# A nanobody meets a response regulator domain

How do you grip a surface where oily side chains lie among charges of both signs? Covering the oily parts pays, but any polar group buried along the way gives up water and needs a new partner. That is our problem on a response regulatory domain-containing protein from unclassified Acidobacteriota. Every structure and every change in binding you will hear about is computed, not measured.

Here is the target: MLVVGSAASFSPAFEELGRYGYRFEEVADTQAARTYLLRHPADAVLLCLPTARAEAQGAFAWLRDVKEELPVVVISGEADMQPYLAAMECGAFDYFTSLTPVAEMERVLANAVRWRRQKVA

And here is our starting nanobody: QVQLVESGGGLVQAGDSLRLSCAASGRTFDIFSIAWFRQAPGKEREFVAAINWIVGRPYYADSVRGRFTISKDNAKNTVNLRMNSLKSEDTAIYYCAARVRYNGYGPSRESVYDYWGQGTQVTVSS

Here is the predicted structure of the unmutated complex.
């Protein structure tokens, strides 16, 4: 998994998911993510979005051009519906928040990985 | 490939509810999402609602948010659209569509849907 942006509020959840075999590589921004993806495969991208809609749209524009069928899961430290609606409008594969149960986070990630592997095969 | 069959259309009064169903068959494991679009006479086809086939997360057009509910019945490979508080402007042919590609575009973009049903008429009289 490639994590784009600051995921500090997810550190406990990522540690627990790591015990189930998920690996998280963190990069600071979309430019670093582009550079990373030129050199390394990823099963999915975890995009840490701020609440601003314009920032969400910009982040998705570059992700669309990087690699087809690479799932982008949006993650937010806020439980607000607004980031979810903006993410889905822009083409997110799925989303979760820092309040989402880890079991649900795992289900979201498993679905993204399964989709990616079906399409890359 | 994927085949889609709509059902449940009809004539109702304003304020009534109606439930549409979309039955999917064929290579259903390839489906990323199912959406409903509608086309009123003399208008272009417009997005109504979509649901992720894998996860079951819905997304709605602003004009129907809060009135319509999209859901998936995994056991039957069907997607349902429950339409409450119907208005005359909801009168249209409703089309079910299946998307078998992710690619990072949003669910309202008609061109990402690869398979379409024949449509079912919904008429809301005032």
């Amino acid at each position: 998994m490639l994590v784009v942006g600051s995921a500090a509020s997810f550190s406990p959840a990522f540690e627990e998911l790591g015990r189930y075999g998920y690996r998280f590589e963190e990069v600071a921004d979309t430019q670093a993510a582009r550079t990373y993806l030129l050199r390394h495969p990823a099963d999915a991208v975890l995009l840490c979005l701020p609440t601003a809609r314009a920032e969400a749209q910009g982040a998705f524009a570059w992700l669309r051009d990087v690699k087809e069928e690479l799932p982008v899961v949006v993650i937010s430290g806020e439980a607000d519906m607004q980031p979810y609606l903006a993410a889905m409008e822009c083409g997110a594969f799925d989303y979760f928040t820092s309040l989402t149960p880890v079991a649900e986070m795992e289900r979201v990630l498993a679905n993204a990985v399964r989709w990616r592997r079906q399409k890359v095969a | 490939q994927v085949q889609l069959v709509e059902s449940g259309g009809g004539l109702v009064q304003a304020g009534d509810s109606l439930r549409l169903s979309c039955a999917a068959s064929g290579r259903t494991f390839d489906i990323f999402s199912i959406a409903w679009f509608r086309q009123a006479p003399g208008k272009e086809r417009e997005f109504v609602a979509a649901i992720n086939w894998i996860v079951g997360r819905p997304y709605y057009a602003d004009s129907v948010r809060g009135r319509f509910t999209i859901s998936k019945d995994n056991a039957k490979n069907t997607v349902n659209l429950r339409m409450n508080s119907l208005k005359s402007e909801d009168t249209a042919i409703y089309y079910c569509a299946a998307r078998v590609r992710y690619n990072g575009y949003g669910p309202s973009r008609e061109s990402v849907y690869d398979y379409w049903g024949q449509g079912t008429q919904v008429t809301v009289s005032s």

Numbering runs sequentially along each chain, with no antibody scheme. Each step puts mutations into the binder and compares the result with the best design so far, which I call the reference.

## p.Asp30Glu, p.Tyr102Arg and p.Gly104Glu

In CDR1, Asp30 grazes target Trp115 and Lys119. In CDR3, Tyr102 nestles among target Glu69, Leu70, Pro71, Ala92, Phe93 and Trp115, hydrogen-bonding to the backbone of Val72 and Gly91. The backbone of Gly104 bonds to target Arg64.

Following these mutations, the complex shows severely impaired predicted binding. No reliable pose emerges. A charge in the tyrosine's largely nonpolar seat is a plausible cause, though not an isolated one.

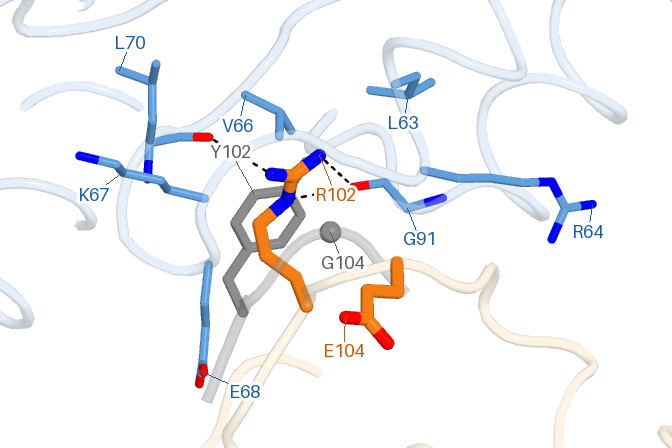
Here are p.Tyr102Arg and p.Gly104Glu near target Arg64, Leu70 and Gly91, with old side chains gray, new ones orange and target residues blue. Each close-up shows one of several predicted models, with close polar atoms joined by dashes; the text follows the consensus of the predictions, so the two can differ.

## p.Ile31Asn, p.Ile54Leu and p.Pro58Leu

Ile31 brushes target Trp115. In CDR2, Ile54 rests against target Asn111 and Trp115, and Pro58's backbone bonds to target Tyr84.

Against the reference, this variant loses on predicted affinity. Asn31 still brushes Trp115, but Leu54 gives up Asn111 and Leu58 has no steady partner. Binder Tyr59 also loses its bond to target Glu89. Despite new contacts nearby, CDR2 probably fits less well.

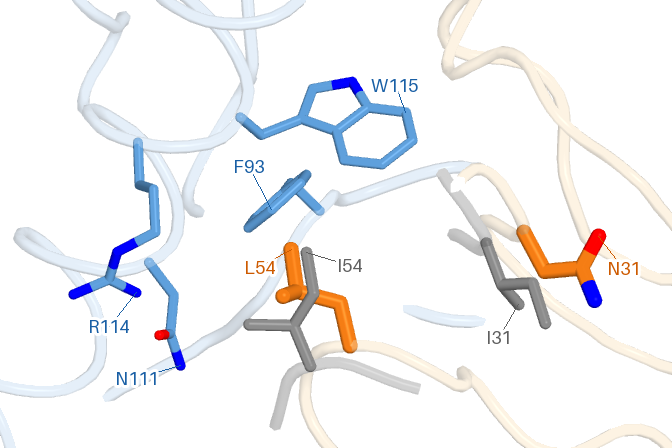
We see p.Ile54Leu and p.Ile31Asn beside target Phe93, Asn111 and Trp115.

## p.Pro58Ser, p.Tyr59Phe and p.Tyr102Phe

Pro58 bonds to target Tyr84, Tyr59 to target Glu89, and Tyr102 to the target's backbone.

Predicted binding after these mutations is far worse than the reference's, and the binder's placement is uncertain. Phenylalanine keeps each ring but drops its hydroxyl, so I suspect that a ring alone is insufficient at one or both positions.

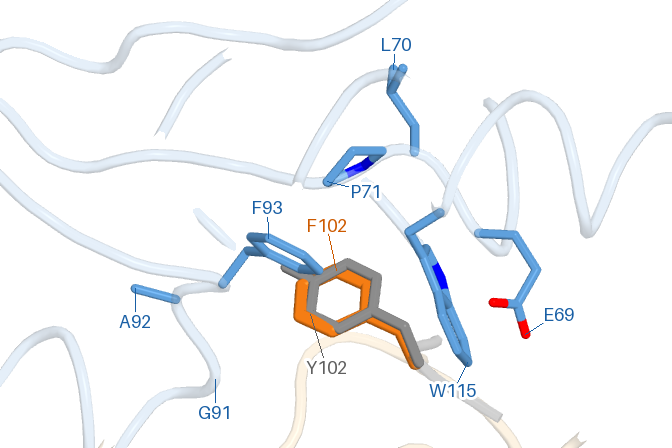
This is p.Tyr102Phe among target Pro71, Gly91, Phe93 and Trp115.

## p.Phe29Leu and p.Gly104Lys

Phe29 in CDR1 just reaches target Gln118, and Gly104 bonds to target Arg64.

Under this pair, the modelled interface becomes much weaker, with no dependable pose. Lysine may be repelled by Arg64. But glutamate here also belonged to a losing variant, so perhaps neither charge suits the spot.

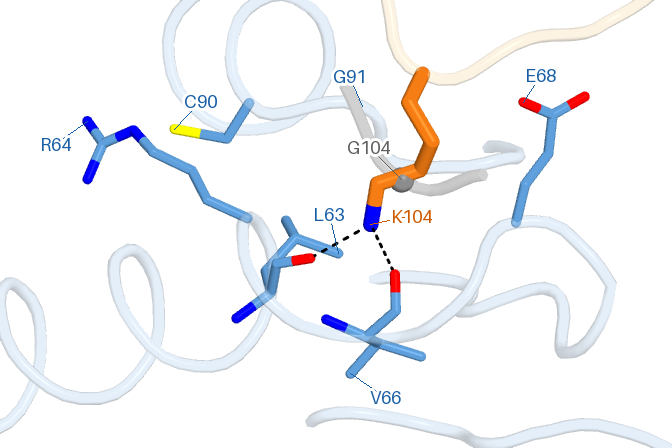
The view shows p.Gly104Lys near target Leu63, Arg64 and Glu68.

## p.Phe32Tyr and p.Tyr59Glu

Phe32 in CDR1 lies against target Phe93 and Trp115, while Tyr59 leans on and bonds to target Glu89.

This pair is predicted to leave binding about where it was, so we keep the reference. Tyr32 preserves the aromatic contacts. Glu59 touches target Met88 but sits near the like charge of Glu89, while binder Arg57 gains a bond to target Tyr95 and loses its salt bridge to Glu104. Gains and losses may cancel.

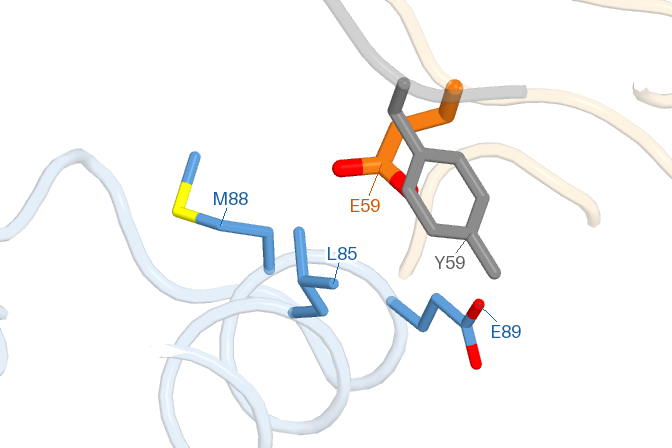
Here p.Tyr59Glu appears with target Leu85, Met88 and Glu89.

## p.Arg57Gly, p.Tyr102Arg and p.Tyr105Asn

Arg57 forms salt bridges with target Asp94 and Glu104, close to target Arg107. Tyr102 fills its pocket, and Tyr105 lies along target Arg64.

Following these mutations, the complex shows greatly impaired binding in the prediction, and no convincing arrangement. Removing the salt bridges and both rings probably takes away too much at once.

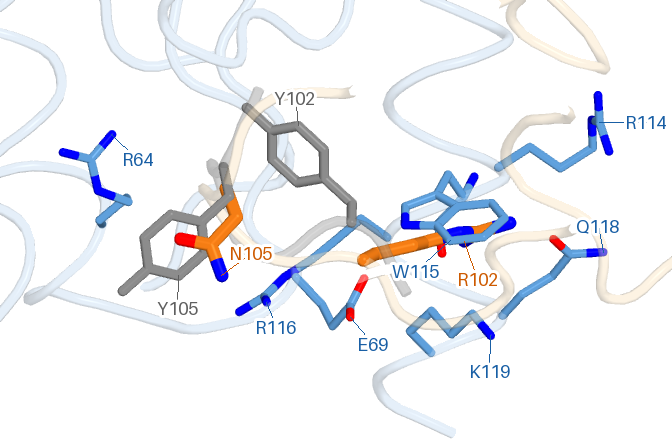
With the variant laid onto the earlier design's pose, p.Tyr102Arg and p.Tyr105Asn appear with target Arg64, Glu69 and Trp115.

## p.Phe32Leu, p.Asn52Tyr and p.Gly104Met

Phe32 meets target Phe93 and Trp115, Asn52 in CDR2 skims Phe93, and Gly104 bonds to target Arg64.

Against the reference, this variant loses heavily on computed affinity. Without a trustworthy pose, we cannot separate a lost ring at 32, possible crowding at 52 and a flexible chain at 104.

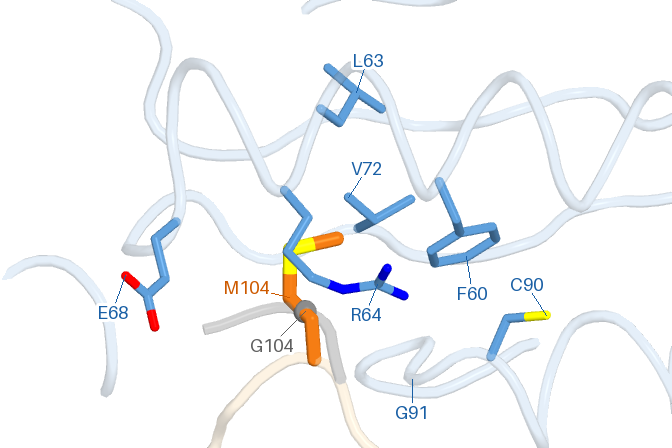
We see p.Gly104Met beside target Phe60, Leu63, Arg64 and Val72.

## p.Ile54Val, p.Gly104Tyr and p.Tyr105Ser

Ile54 touches target Asn111 and Trp115. Gly104 and Tyr105 both engage target Arg64.

Predicted binding after these mutations is better than the reference's, and this becomes our new reference. Val54 keeps both partners, while Ser105 only grazes the target. Tyr104 retains the Arg64 bond, settles against target Leu63, Arg64, Leu70 and Val72, and bonds to the backbone of Lys67 and Leu70. A rigid ring with a polar tip seems to offer what glutamate, lysine and methionine could not, although its companion mutations may share the credit.

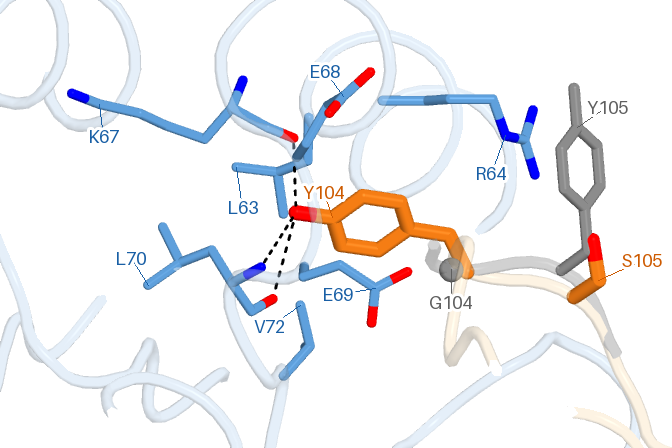
Here are p.Gly104Tyr and p.Tyr105Ser with target Leu63, Arg64, Lys67, Leu70 and Val72.

## p.Val55Thr and p.Arg109Ser

Val55 in CDR2 sits against target Phe93 and Asp94. Arg109 in CDR3 has no lasting target contact.

Under this pair, the modelled interface becomes stronger, and we carry both forward. Thr55 keeps the same neighbours, Ser109 stays clear, and binder Val54 now reaches Phe93. Threonine has valine's shape with a polar group, which may suit a spot beside aspartate, but the contacts explain little.

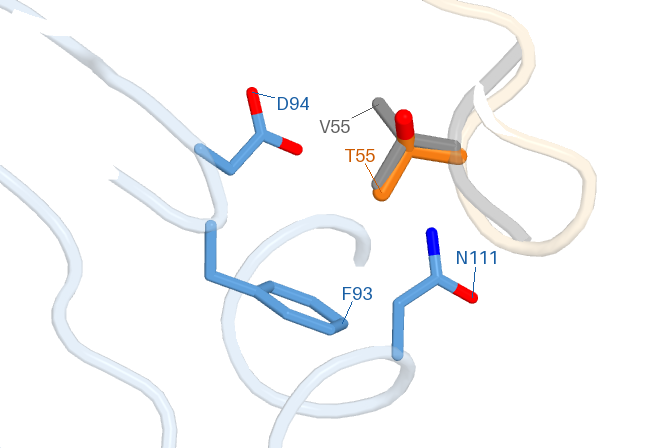
This is p.Val55Thr beside target Phe93, Asp94 and Asn111.

## p.Val54Ile and p.Gly106Phe

Val54 touches target Phe93, Asn111 and Trp115. Gly106 in CDR3 skims the target from Met88 to Gly91.

These mutations sharply impair predicted binding. Ile54 keeps the same partners and Phe106 meets target Cys90, but binder Arg101 and Asn103 lose their links to target Glu69. Since isoleucine was accommodated at the start, I suspect the bulky ring displaces CDR3.

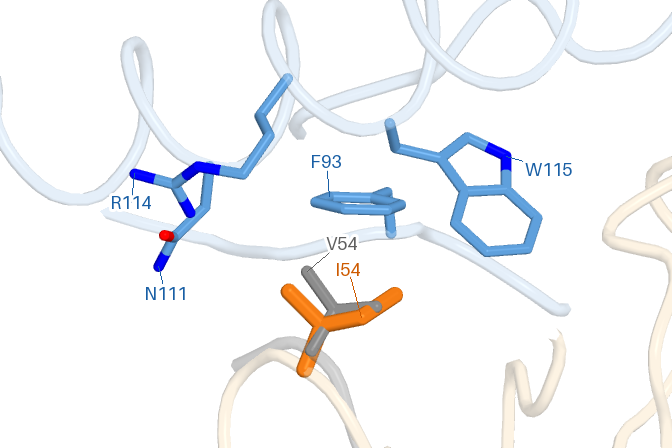
The view shows p.Val54Ile against target Phe93, Asn111 and Trp115.

## p.Asp30Trp, p.Tyr102Ser and p.Asn103Met

Asp30 lightly touches target Trp115, Gln118 and Lys119. Tyr102 occupies its pocket, and Asn103's backbone bonds to target Glu69.

Following these mutations, the complex shows far poorer computed binding and no settled pose. Serine has a hydroxyl, but probably can neither fill the pocket nor reach tyrosine's partners.

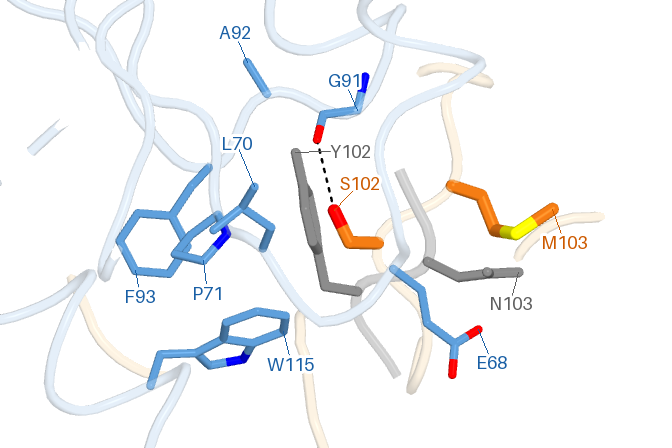
We see p.Tyr102Ser and p.Asn103Met near target Pro71, Gly91, Phe93 and Trp115.

## p.Ile31Leu, p.Val54Gly and p.Arg101Gly

Ile31 brushes target Trp115, Val54 covers Phe93, Asn111 and Trp115, and Arg101 in CDR3 forms a salt bridge with target Glu69.

Against the reference, this variant loses badly on predicted affinity, with its placement unresolved. The glycines remove a nonpolar contact and a charge pair, and may loosen both loops.

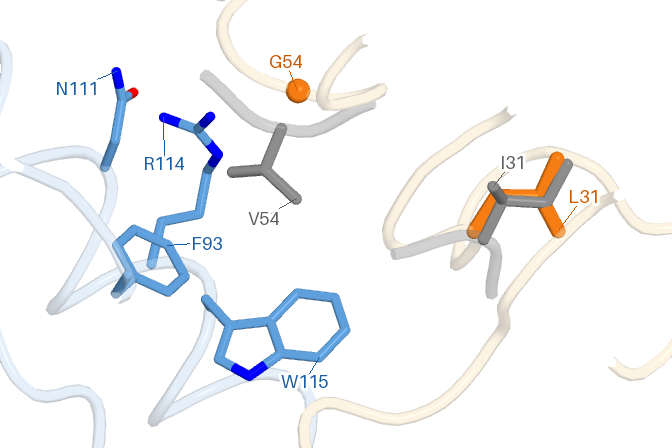
Here p.Val54Gly and p.Ile31Leu appear with target Phe93, Asn111 and Trp115.

## p.Ile34Val, p.Pro58Ser and p.Glu110Leu

Ile34 in CDR1 and Glu110 in CDR3 make no steady target contact. Pro58's backbone bonds to target Tyr84.

Predicted binding after these mutations is better than the reference's, so we adopt them. None of the new residues holds the target. Instead, binder Arg57 gains packing and a hydrogen bond with target Tyr95, giving up Glu104. The benefit may be indirect, through loop shape. Notice that Ser58 also appeared in our third step, which shifts suspicion there toward the lost hydroxyls.

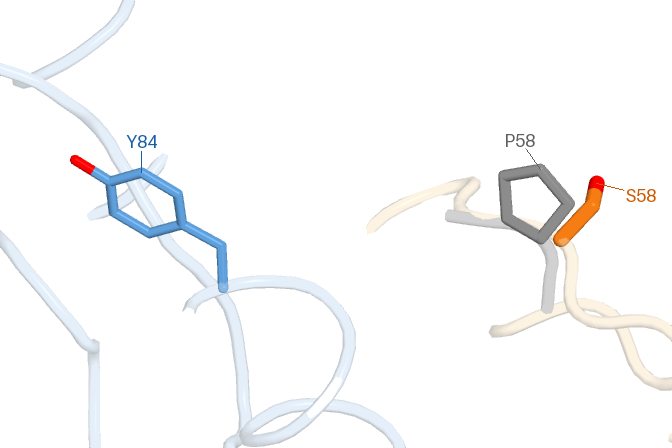
This is p.Pro58Ser with target Tyr84.

## p.Arg57Lys, p.Asn103Ser and p.Tyr104Phe

Arg57 engages target Asp94 and Tyr95, and Asn103 bonds to target Glu69. Tyr104 lies by target Leu63 while bonding to the backbone of Lys67 and Leu70.

Under these mutations, the modelled interface becomes much weaker. Lys57 keeps only the Asp94 salt bridge, and Ser103 loses Glu69. Phe104 shifts toward target Phe60, Cys90 and Ala92, without tyrosine's hydrogen bonds. Preserving charge and ring shape apparently cannot replace that polar network.

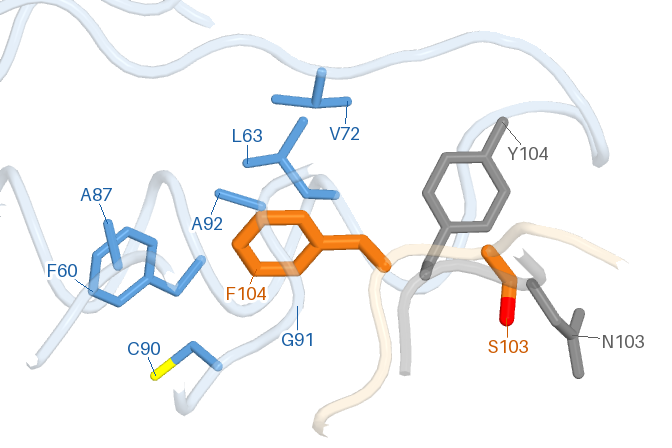
We see p.Tyr104Phe and p.Asn103Ser near target Phe60, Leu63, Val72 and Gly91.

## p.Thr55Pro and p.Tyr104His

Thr55 rests on target Phe93 and Asp94. Tyr104 spans target Leu63, Arg64, Leu70 and Val72.

This pair greatly impairs predicted binding. Pro55 makes only glancing contact, and binder Val54 leaves target Trp115. His104 still bonds to the target's backbone, at Glu68 and Leu70, but no longer nestles against Leu70 or Val72. The shorter ring may fit poorly, proline may distort CDR2, or both.

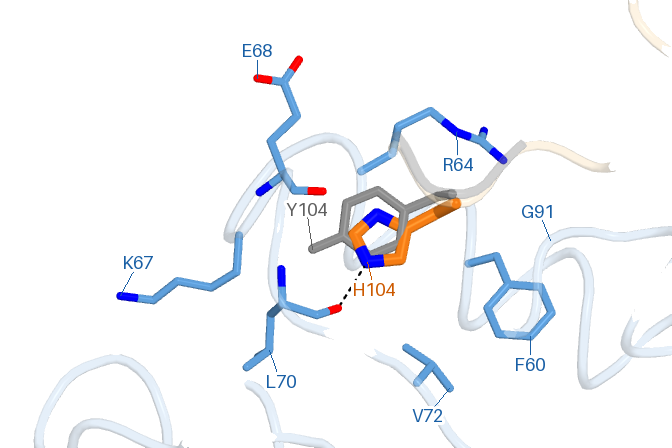
The view shows p.Tyr104His among target Phe60, Arg64, Glu68 and Leu70.

## p.Val54His, p.Tyr102Trp and p.Asn103His

Val54 touches target Trp115, Tyr102 bonds to the backbone of target Gly91 and Phe93, and Asn103 bonds to target Glu69.

Following these mutations, the complex shows much worse predicted binding, with no credible pose. Tryptophan may be too broad for the pocket and cannot reproduce the hydroxyl, though either histidine could contribute.

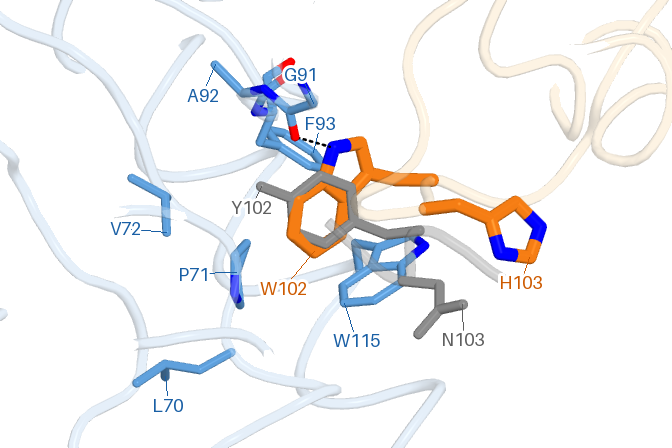
Here are p.Tyr102Trp and p.Asn103His beside target Pro71, Gly91, Phe93 and Trp115.

## What this target wants

Our best design carries p.Ile34Val, p.Ile54Val, p.Val55Thr, p.Pro58Ser, p.Gly104Tyr, p.Tyr105Ser, p.Arg109Ser and p.Glu110Leu. Its predicted binding is far better than the starting nanobody's, with moderate confidence in the modelled interface.

Its sequence is: QVQLVESGGGLVQAGDSLRLSCAASGRTFDIFSVAWFRQAPGKEREFVAAINWVTGRSYYADSVRGRFTISKDNAKNTVNLRMNSLKSEDTAIYYCAARVRYNYSGPSSLSVYDYWGQGTQVTVSS

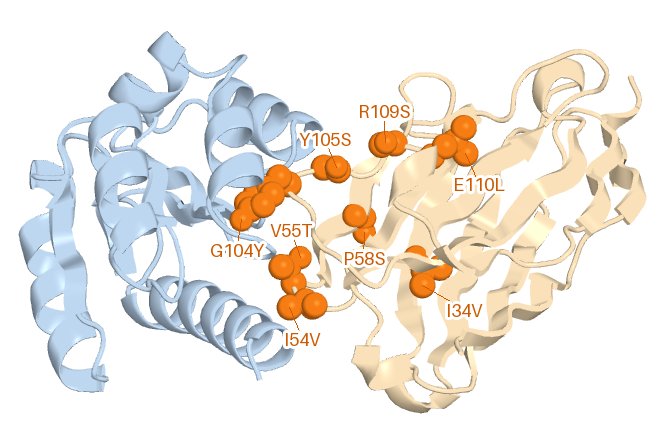
The final complex has the target in pale blue and the binder in pale orange, with side chains that differ from the start as orange spheres.

So what do the predictions favor? Above all, tyrosines at binder positions 102 and 104, each covering nonpolar surface while bonding to the target's backbone. Tyr102 sits by target Pro71, Phe93 and Trp115, and Tyr104 by target Leu63, Leu70 and Val72. Between them, Asn103's backbone holds target Glu69.

Around that core, they favor an aromatic ring at 32 and small branched residues at 54 and 55, facing target Phe93, Trp115 and Asp94. At 57 they favor arginine, which engages both target Asp94 and Tyr95.

Because mutations always came in groups, these preferences remain inferences. With that caution, the predictions suggest avoiding any replacement of Tyr102, charged or flexible chains at 104, bulk at 106, and mutations that strip away packing or rigidity in CDR2, such as glycine at 54 or 57.